Designing a nanobody against a Lentzea anti-sigma factor antagonist

The target was an anti-sigma factor antagonist from Lentzea: MNALFRSDETEPLTITTHTCQGFPVTAVHGEIDMCTEELFCVVLKRQLANKPSVLVVDLRGVTFLGSSGIHVLLAGHTDAQLIGTRFAVVANQRAVLMPLSVTGLDLVFDLHHDLHEALRVHAA

The binder started as this nanobody, numbered sequentially along the chain: EVQLVESGGGLVQAGESLRLSCAASGSIDDDYFMGWYRQPPGKQREGVAAIDDDGDALYAESVKGRFAISKANAKNTVYLQMNSLRPEDTAVYYCKVADSTGSYWGQGTQVTVSS

Co-folded model of the target and the binder:
């Protein structure tokens, strides 16, 4: 199901949800900080409420990932594990990869540089 | 292909300082970052600090205020200044370089902090 979510900030966060090759994808564009993280959290909770086999979180459009956004990602990862959902993260830019590296979460998350690679790995 | 050469590890006493360096050779995209990870004995590898090609740095909370990451005027070389070292900083320290196509790891350098 395709949907669009937007924040009302001067640095807006835009989130779309869609299905690609049978898997739900949450694509995020903009900055994830204290002002916008609640939208990200709400959308992830909605996607996980459907208990999909895989949830793909595509962060390639993210221009800033603050500590609050990292906490939302980790909470989403933990929630997914509890319900048996595989949590796949897609990112290839320093704005996401650097904060993940400093927190060590790039070693914890199922992290892919490309959306099609993430989808191919989970199609098996 | 990118090659990483780490140096500066060693044995020091608690409270002392140590400076690690990492030189990357080869072709790296302009939109990259370099960073340091560490693996304490018997524990998982963890992030320490990172610096991008613009010079912006991020730190793990456990080292913030004690460690400083910097880069040389010549690009592709990064330093980690480790001040006020504690026994819990004992680890193999790994350099990493990452760009949009992937990442490359160094061989690691041992840092041992005795009480």
């Amino acid at each position: 199901m395709n949907a669009l979510f937007r924040s009302d900030e001067t640095e807006p966060l835009t989130i779309t949800t869609h299905t690609c090759q049978g898997f739900p994808v949450t694509a995020v564009h903009g900055e994830i900080d204290m002002c916008t993280e609640e939208l990200f959290c709400v959308v992830l909770k909605r996607q996980l409420a459907n208990k999909p086999s895989v949830l793909v979180v595509d962060l390639r459009g993210v221009t800033f990932l603050g500590s609050s956004g990292i906490h939302v990602l980790l909470a989403g990862h933990t929630d997914a594990q509890l319900i048996g959902t595989r949590f796949a993260v897609v990112a290839n830019q320093r704005a996401v990869l650097m904060p993940l590296s400093v927190t060590g979460l790039d070693l914890v998350f199922d992290l892919h540089h490309d959306l099609h690679e993430a989808l191919r790995v989970h199609a098996a | 292909e990118v090659q990483l050469v780490e140096s500066g590890g060693g044995l020091v006493q608690a409270g002392e300082s140590l400076r690690l360096s990492c030189a990357a050779s080869g072709s790296i995209d302009d939109d990259y970052f370099m960073g340091w990870y560490r693996q304490p004995p018997g524990k998982q590898r963890e992030g320490v600090a990172a610096i991008d090609d613009d010079g912006d740095a991020l730190y793990a909370e456990s080292v913030k205020g004690r460690f400083a990451i910097s880069k040389a005027n010549a690009k592709n070389t990064v330093y980690l200044q480790m001040n006020s070292l504690r026994p819990e900083d004992t680890a193999v320290y790994y350099c990493k370089v990452a760009d949009s196509t992937g990442s490359y790891w160094g061989q690691g350098t041992q840092v041992t902090v005795s009480s």

All structures and binding outcomes described here were computed by a model, and none was measured.

S103N, in the binder's CDR3 loop, gave a predicted loss. The serine had no lasting contact with the target, yet with asparagine the model could not place the nanobody reliably. The contacts did not explain why, and the starting design remained the running best.

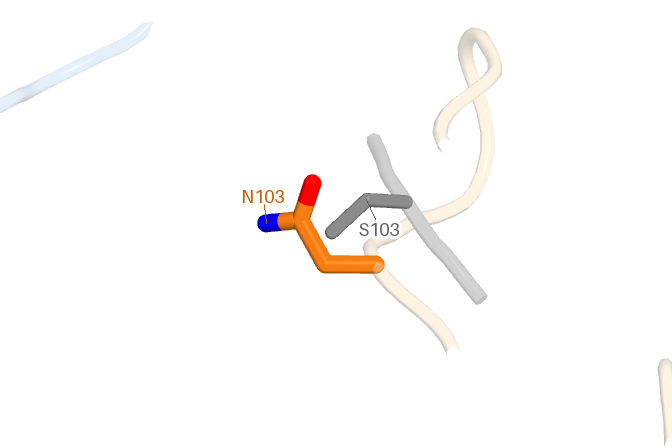
Binder change S103N, with the old side chain in gray and the new in orange; target residues, blue in close-ups, are too distant to appear here. In every panel, a dashed line is a polar contact in that particular model; the description keeps to bonds found in a majority of the models.

M34Y+A57T, in CDR1 and CDR2, was computed to be unfavorable and was dropped. Neither original residue touched the target consistently, and the variant's binding geometry was uncertain. An indirect effect on loop shape was possible, but neither change could be singled out.

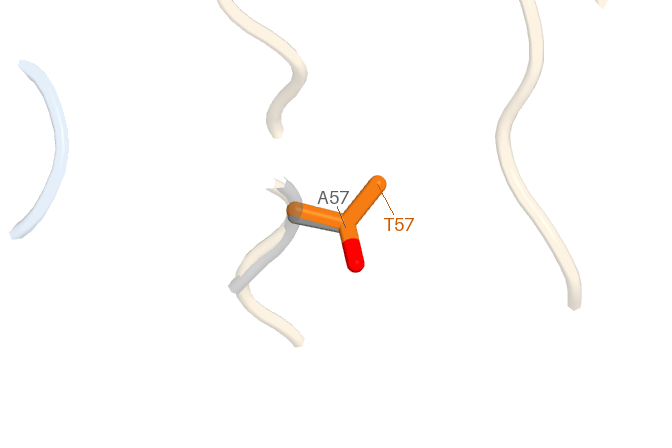
Binder change A57T, with no target residue close enough to draw.

G102R, in CDR3, brought a predicted gain and became the running best. Like the glycine, the arginine only grazed target H113, but binder S100 now rested against target N92. Replacing a flexible glycine may have helped by settling the loop against the target.

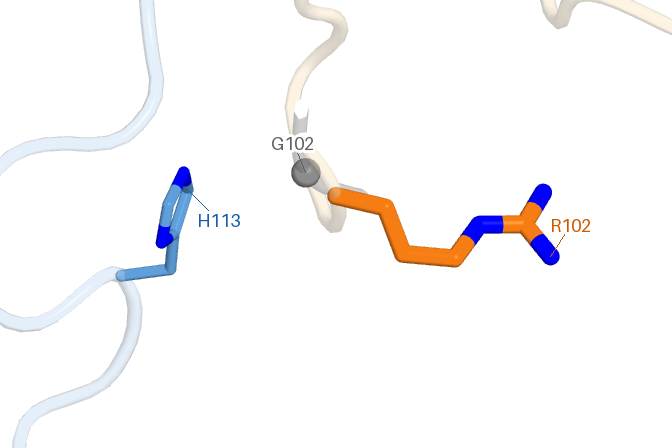
Binder change G102R beside target H113.

K96R, at the base of CDR3, produced a large predicted loss and was not kept. The lysine had formed a salt bridge with target D106, whereas the arginine variant had no dependable placement. Both residues are positive, so the fit of arginine's broader tip was a likelier problem than charge.

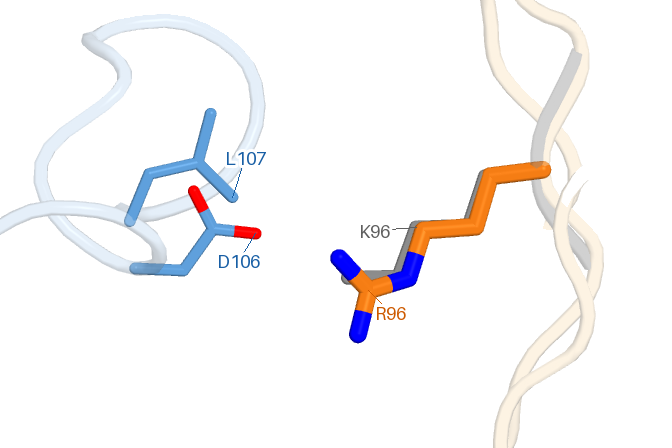
Binder change K96R, laid onto the earlier pose, with target D106 and L107.

D56E, in CDR2, left predicted binding about the same and was not adopted. Aspartate and the longer glutamate both just brushed target M98, so the extra reach found no new partner.

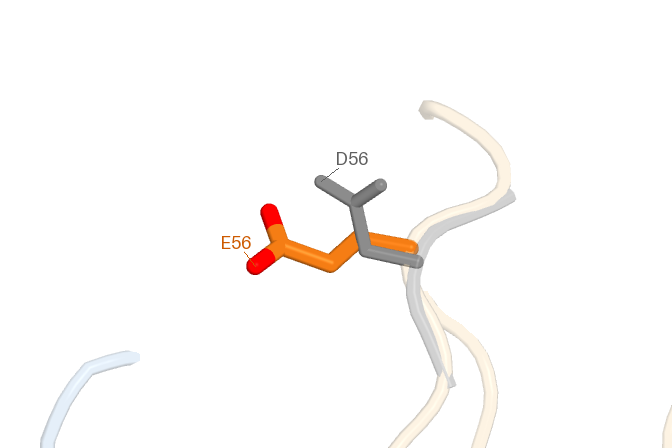
Binder change D56E, with no target residue within drawing range.

D56S was also computed to be roughly neutral, and D56 stayed. Serine kept the same faint contact with target M98, suggesting that the negative charge here contributed little.

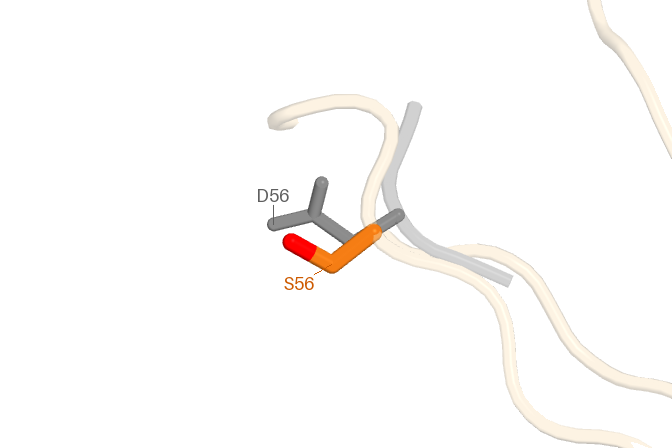
Binder change D56S, with no target residue near enough to show.

D52Y, in CDR2, was computed to be strongly unfavorable and was discarded. The aspartate had lain against target R94 and M98 and formed a salt bridge with that arginine. Tyrosine removed the charge and added a bulky ring, either of which could explain why the model no longer found a convincing complex.

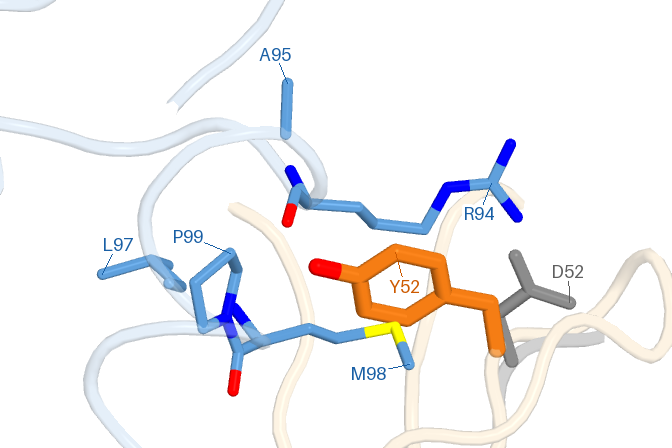
Binder change D52Y, laid onto the earlier pose, with target R94, A95, L97, M98 and P99.

S100D, in CDR3, led to a large predicted loss and was set aside. The serine had sat against target N92, and with aspartate the nanobody's position became uncertain. A larger, charged side chain may have been hard to accommodate so close to the target.

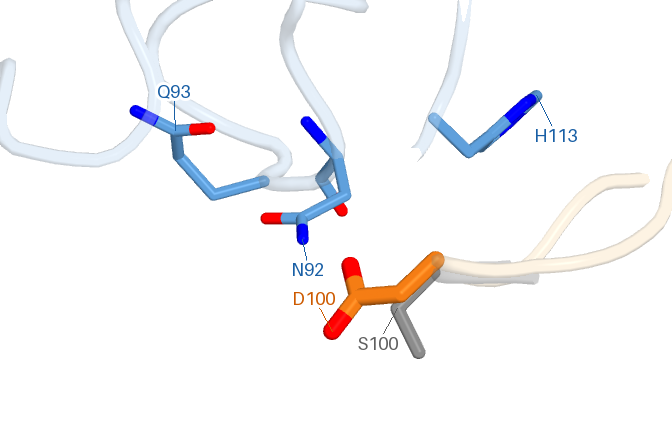
Binder change S100D, laid onto the earlier pose, with target N92, Q93 and H113.

For D52E, the predicted loss was large, so D52 stayed. Glutamate preserved the charge that had paired with target R94, but no reliable complex emerged. Together with the tyrosine result, this suggested that the space beside target R94 and M98 suited aspartate's short reach, and that charge alone was not enough.

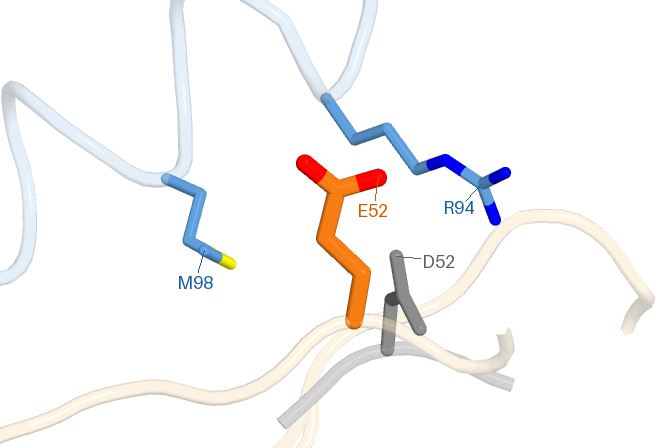
Binder change D52E with target R94 and M98.

D31Y, in CDR1, was computed to be highly unfavorable and was rejected. In the running best, the aspartate only skimmed target R94, although the two had formed a salt bridge in the starting design. The tyrosine variant could not be placed with confidence, perhaps because even a loosely positioned acid had helped attract that arginine.

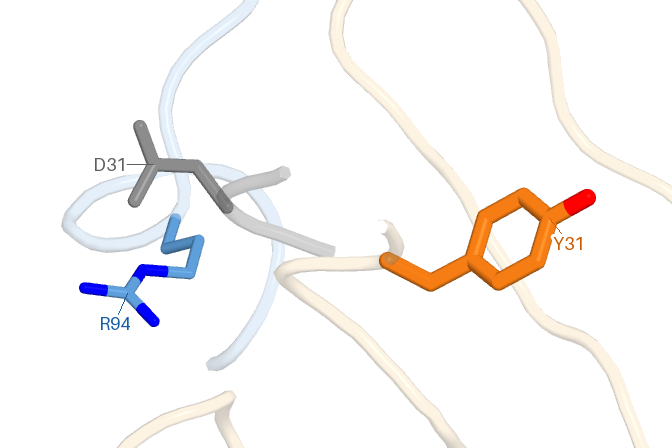
Binder change D31Y, laid onto the earlier pose, with target R94.

A50G+L58F, both in CDR2, gave a large predicted loss and went no further. Binder A50 had pressed against target M98, and binder L58 against the nonpolar target patch of M98, P99 and V102. The variant had no well-defined binding mode. Losing a methyl group and gaining a rigid ring could each have spoiled the fit, but their effects were not separated.

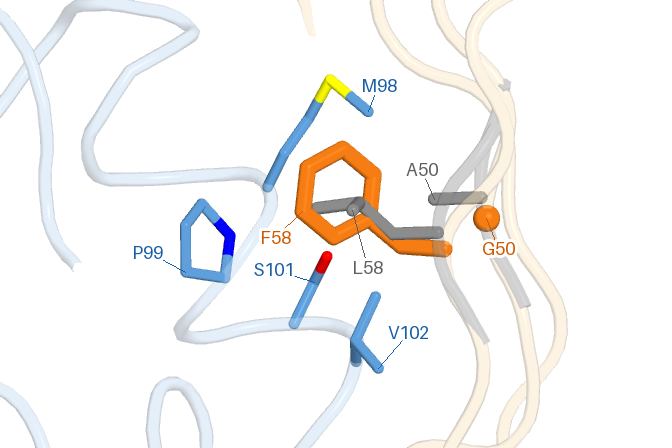
Binder changes A50G+L58F with target M98, P99, S101 and V102.

Y59W, in CDR2, came with a large predicted loss and was dropped. The tyrosine had made only glancing contact with target V102, yet the larger tryptophan left the complex uncertain. So slight a contact did not account for the size of the loss.

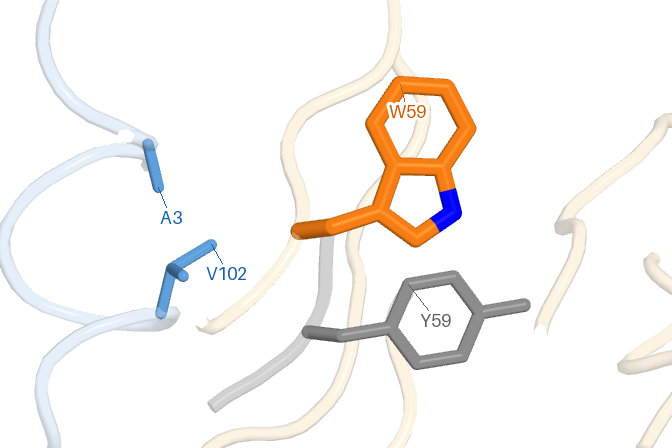
Binder change Y59W with target A3 and V102.

D56Y+K96R, spanning CDR2 and CDR3, was computed to be unfavorable, and the running best stood. Tyrosine brushed target M98 as aspartate had, and arginine retained the salt bridge to target D106. K96R was the likelier cause, given its large predicted loss alone. Keeping the bridge apparently did not make arginine equivalent to lysine, though the contacts did not show why.

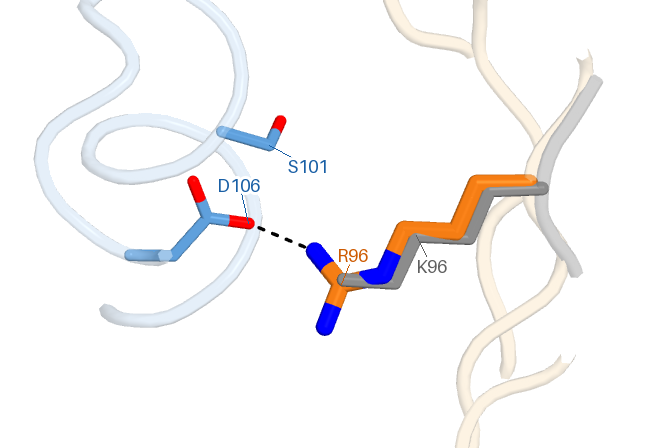
Binder change K96R with target S101 and D106.

D53S+A98D, in CDR2 and CDR3, delivered a large predicted gain and joined G102R in the running best. At binder position 53, a salt bridge with target R94 became a hydrogen bond. At binder position 98, where alanine had no regular partner, aspartate formed a hydrogen bond with target H113. Binder F33 also came to lie against target R94. With binder D52 and D54 still nearby, that arginine could perhaps spare one acid while CDR3 acquired a new anchor. Neither change was tried alone, so the credit belonged to the pair.

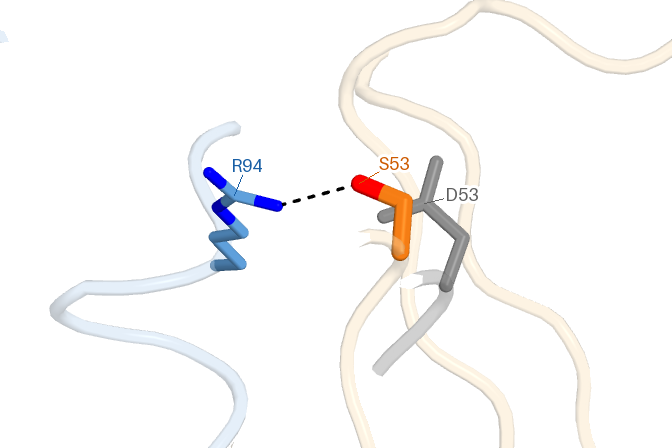
Binder change D53S with target R94.

R102P, in CDR3, was computed to be strongly unfavorable, so R102 stayed. The arginine had only a marginal contact with target H113, but with proline the model found no trustworthy arrangement. Proline restricts the backbone and lacks an amide hydrogen, so this result, like G102R, suggested that the position acted through loop shape.

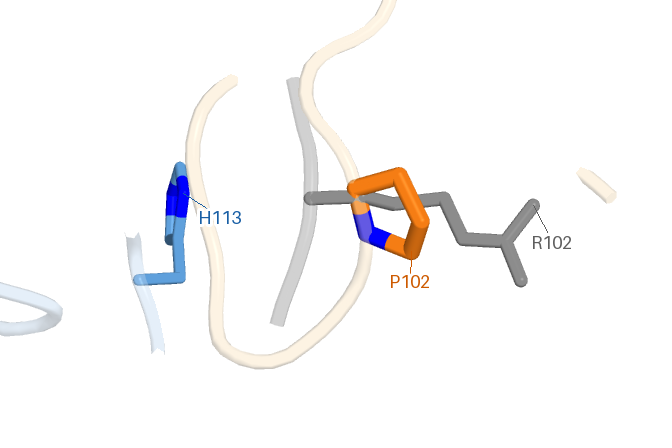
Binder change R102P, laid onto the earlier pose, with target H113.

L58I, in CDR2, resulted in a predicted loss and was not kept. Isoleucine still met target M98 and V102 but lost leucine's contact with target P99. The two side chains are the same size, and branching closer to the backbone probably left isoleucine covering the patch less fully.

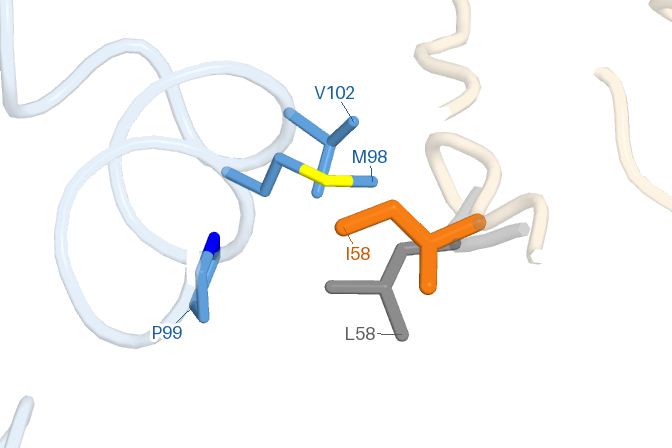
Binder change L58I with target M98, P99 and V102.

L58Y+T101F, in CDR2 and CDR3, gave a large predicted loss and was discarded. The leucine had covered target M98, P99 and V102, while the threonine scarcely reached target H113. With both replaced, the nanobody's placement was unreliable. The result echoed A50G+L58F and hinted that rings fitted poorly at binder position 58, although a second change clouded both comparisons.

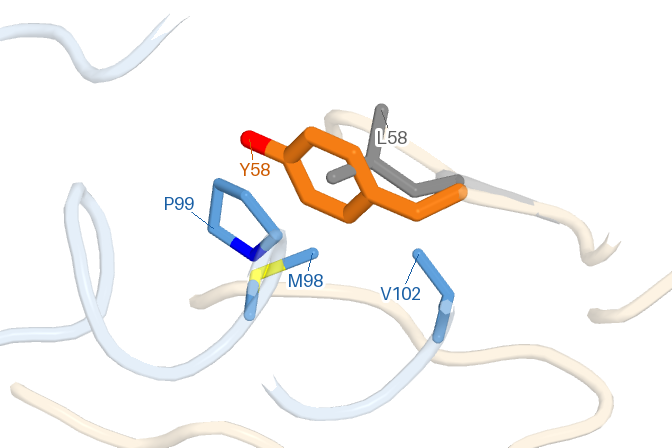
Binder change L58Y, laid onto the earlier pose, with target M98, P99 and V102.

D56N, in CDR2, made little difference to predicted binding and was not carried forward. Asparagine grazed target M98 just as aspartate, glutamate and serine had, consistent with a tolerant position at the edge of the interface.

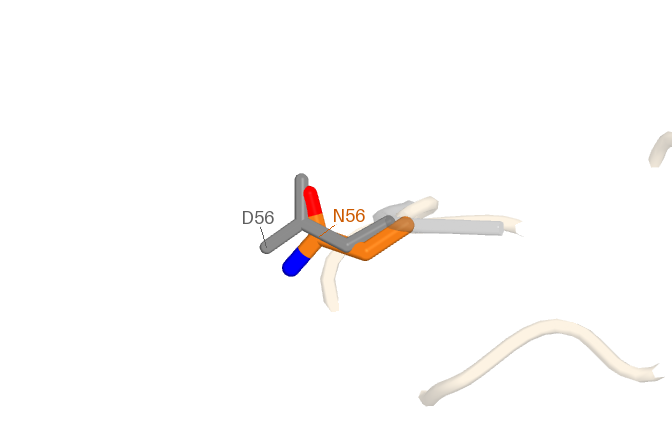
Binder change D56N, with no target residue close enough to appear.

S100G, in CDR3, was computed to be favorable and became the running best. Glycine gave up serine's close contact with target N92 and only lightly touched target N92 and H113, while binder Y37, in the framework, gained a hydrogen bond to target S101. Removing the side chain may have let the nanobody seat itself better, which would also fit the predicted loss with the larger aspartate.

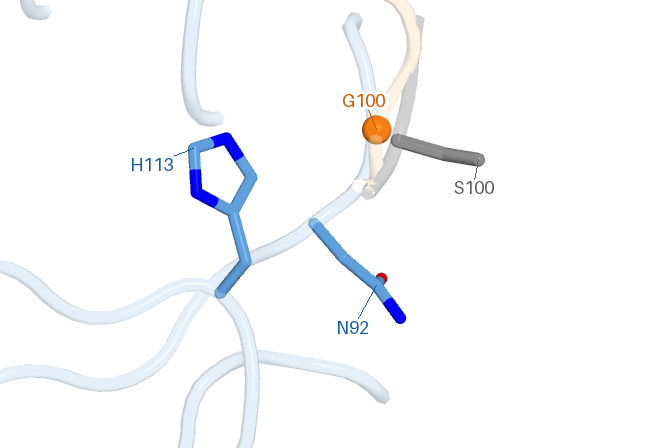
Binder change S100G with target N92 and H113.

The best design overall carried D53S+A98D+S100G+G102R: EVQLVESGGGLVQAGESLRLSCAASGSIDDDYFMGWYRQPPGKQREGVAAIDSDGDALYAESVKGRFAISKANAKNTVYLQMNSLRPEDTAVYYCKVDDGTRSYWGQGTQVTVSS

It showed a large predicted gain over the starting nanobody, and its interface was modelled with confidence.

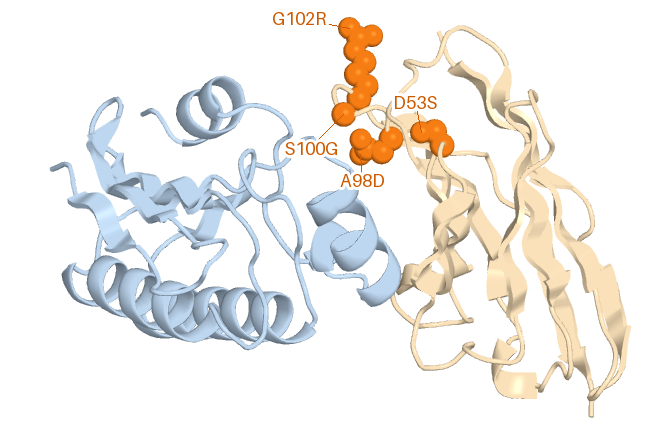
The final complex, with the target in pale blue, the binder in pale orange and the side chains that differ from the start as orange spheres.

Against this target, the predictions favored close nonpolar packing on a largely helical surface, supported by well-placed charges. Binder F33, A50 and L58 together covered target L97, M98, P99, S101 and V102, with leucine preferred over isoleucine at position 58. The framework took part too: binder Y37, R45 and W105 lay against target L107, and that tyrosine also hydrogen-bonded to target S101 and D106.

Around target R94, the favored design had short acids at binder positions 31, 52 and 54, and opposite target D106 it had lysine at 96. Serine at binder position 53 and aspartate at 98 were favored as a pair, hydrogen-bonding to target R94 and H113 respectively. In CDR3, the predictions preferred glycine at 100 and arginine at 102, probably for their effects on the loop, while position 56 in CDR2 accepted several polar residues.

The predictions argued against new aromatic rings at binder positions 31 and 52, and possibly 58, as well as tryptophan at 59, aspartate at 100, proline at 102 and asparagine at 103. Even the conservative D52E, L58I and K96R were computed to be unfavorable, suggesting that at the main contacts a side chain needed to match the target in length and shape as well as chemistry.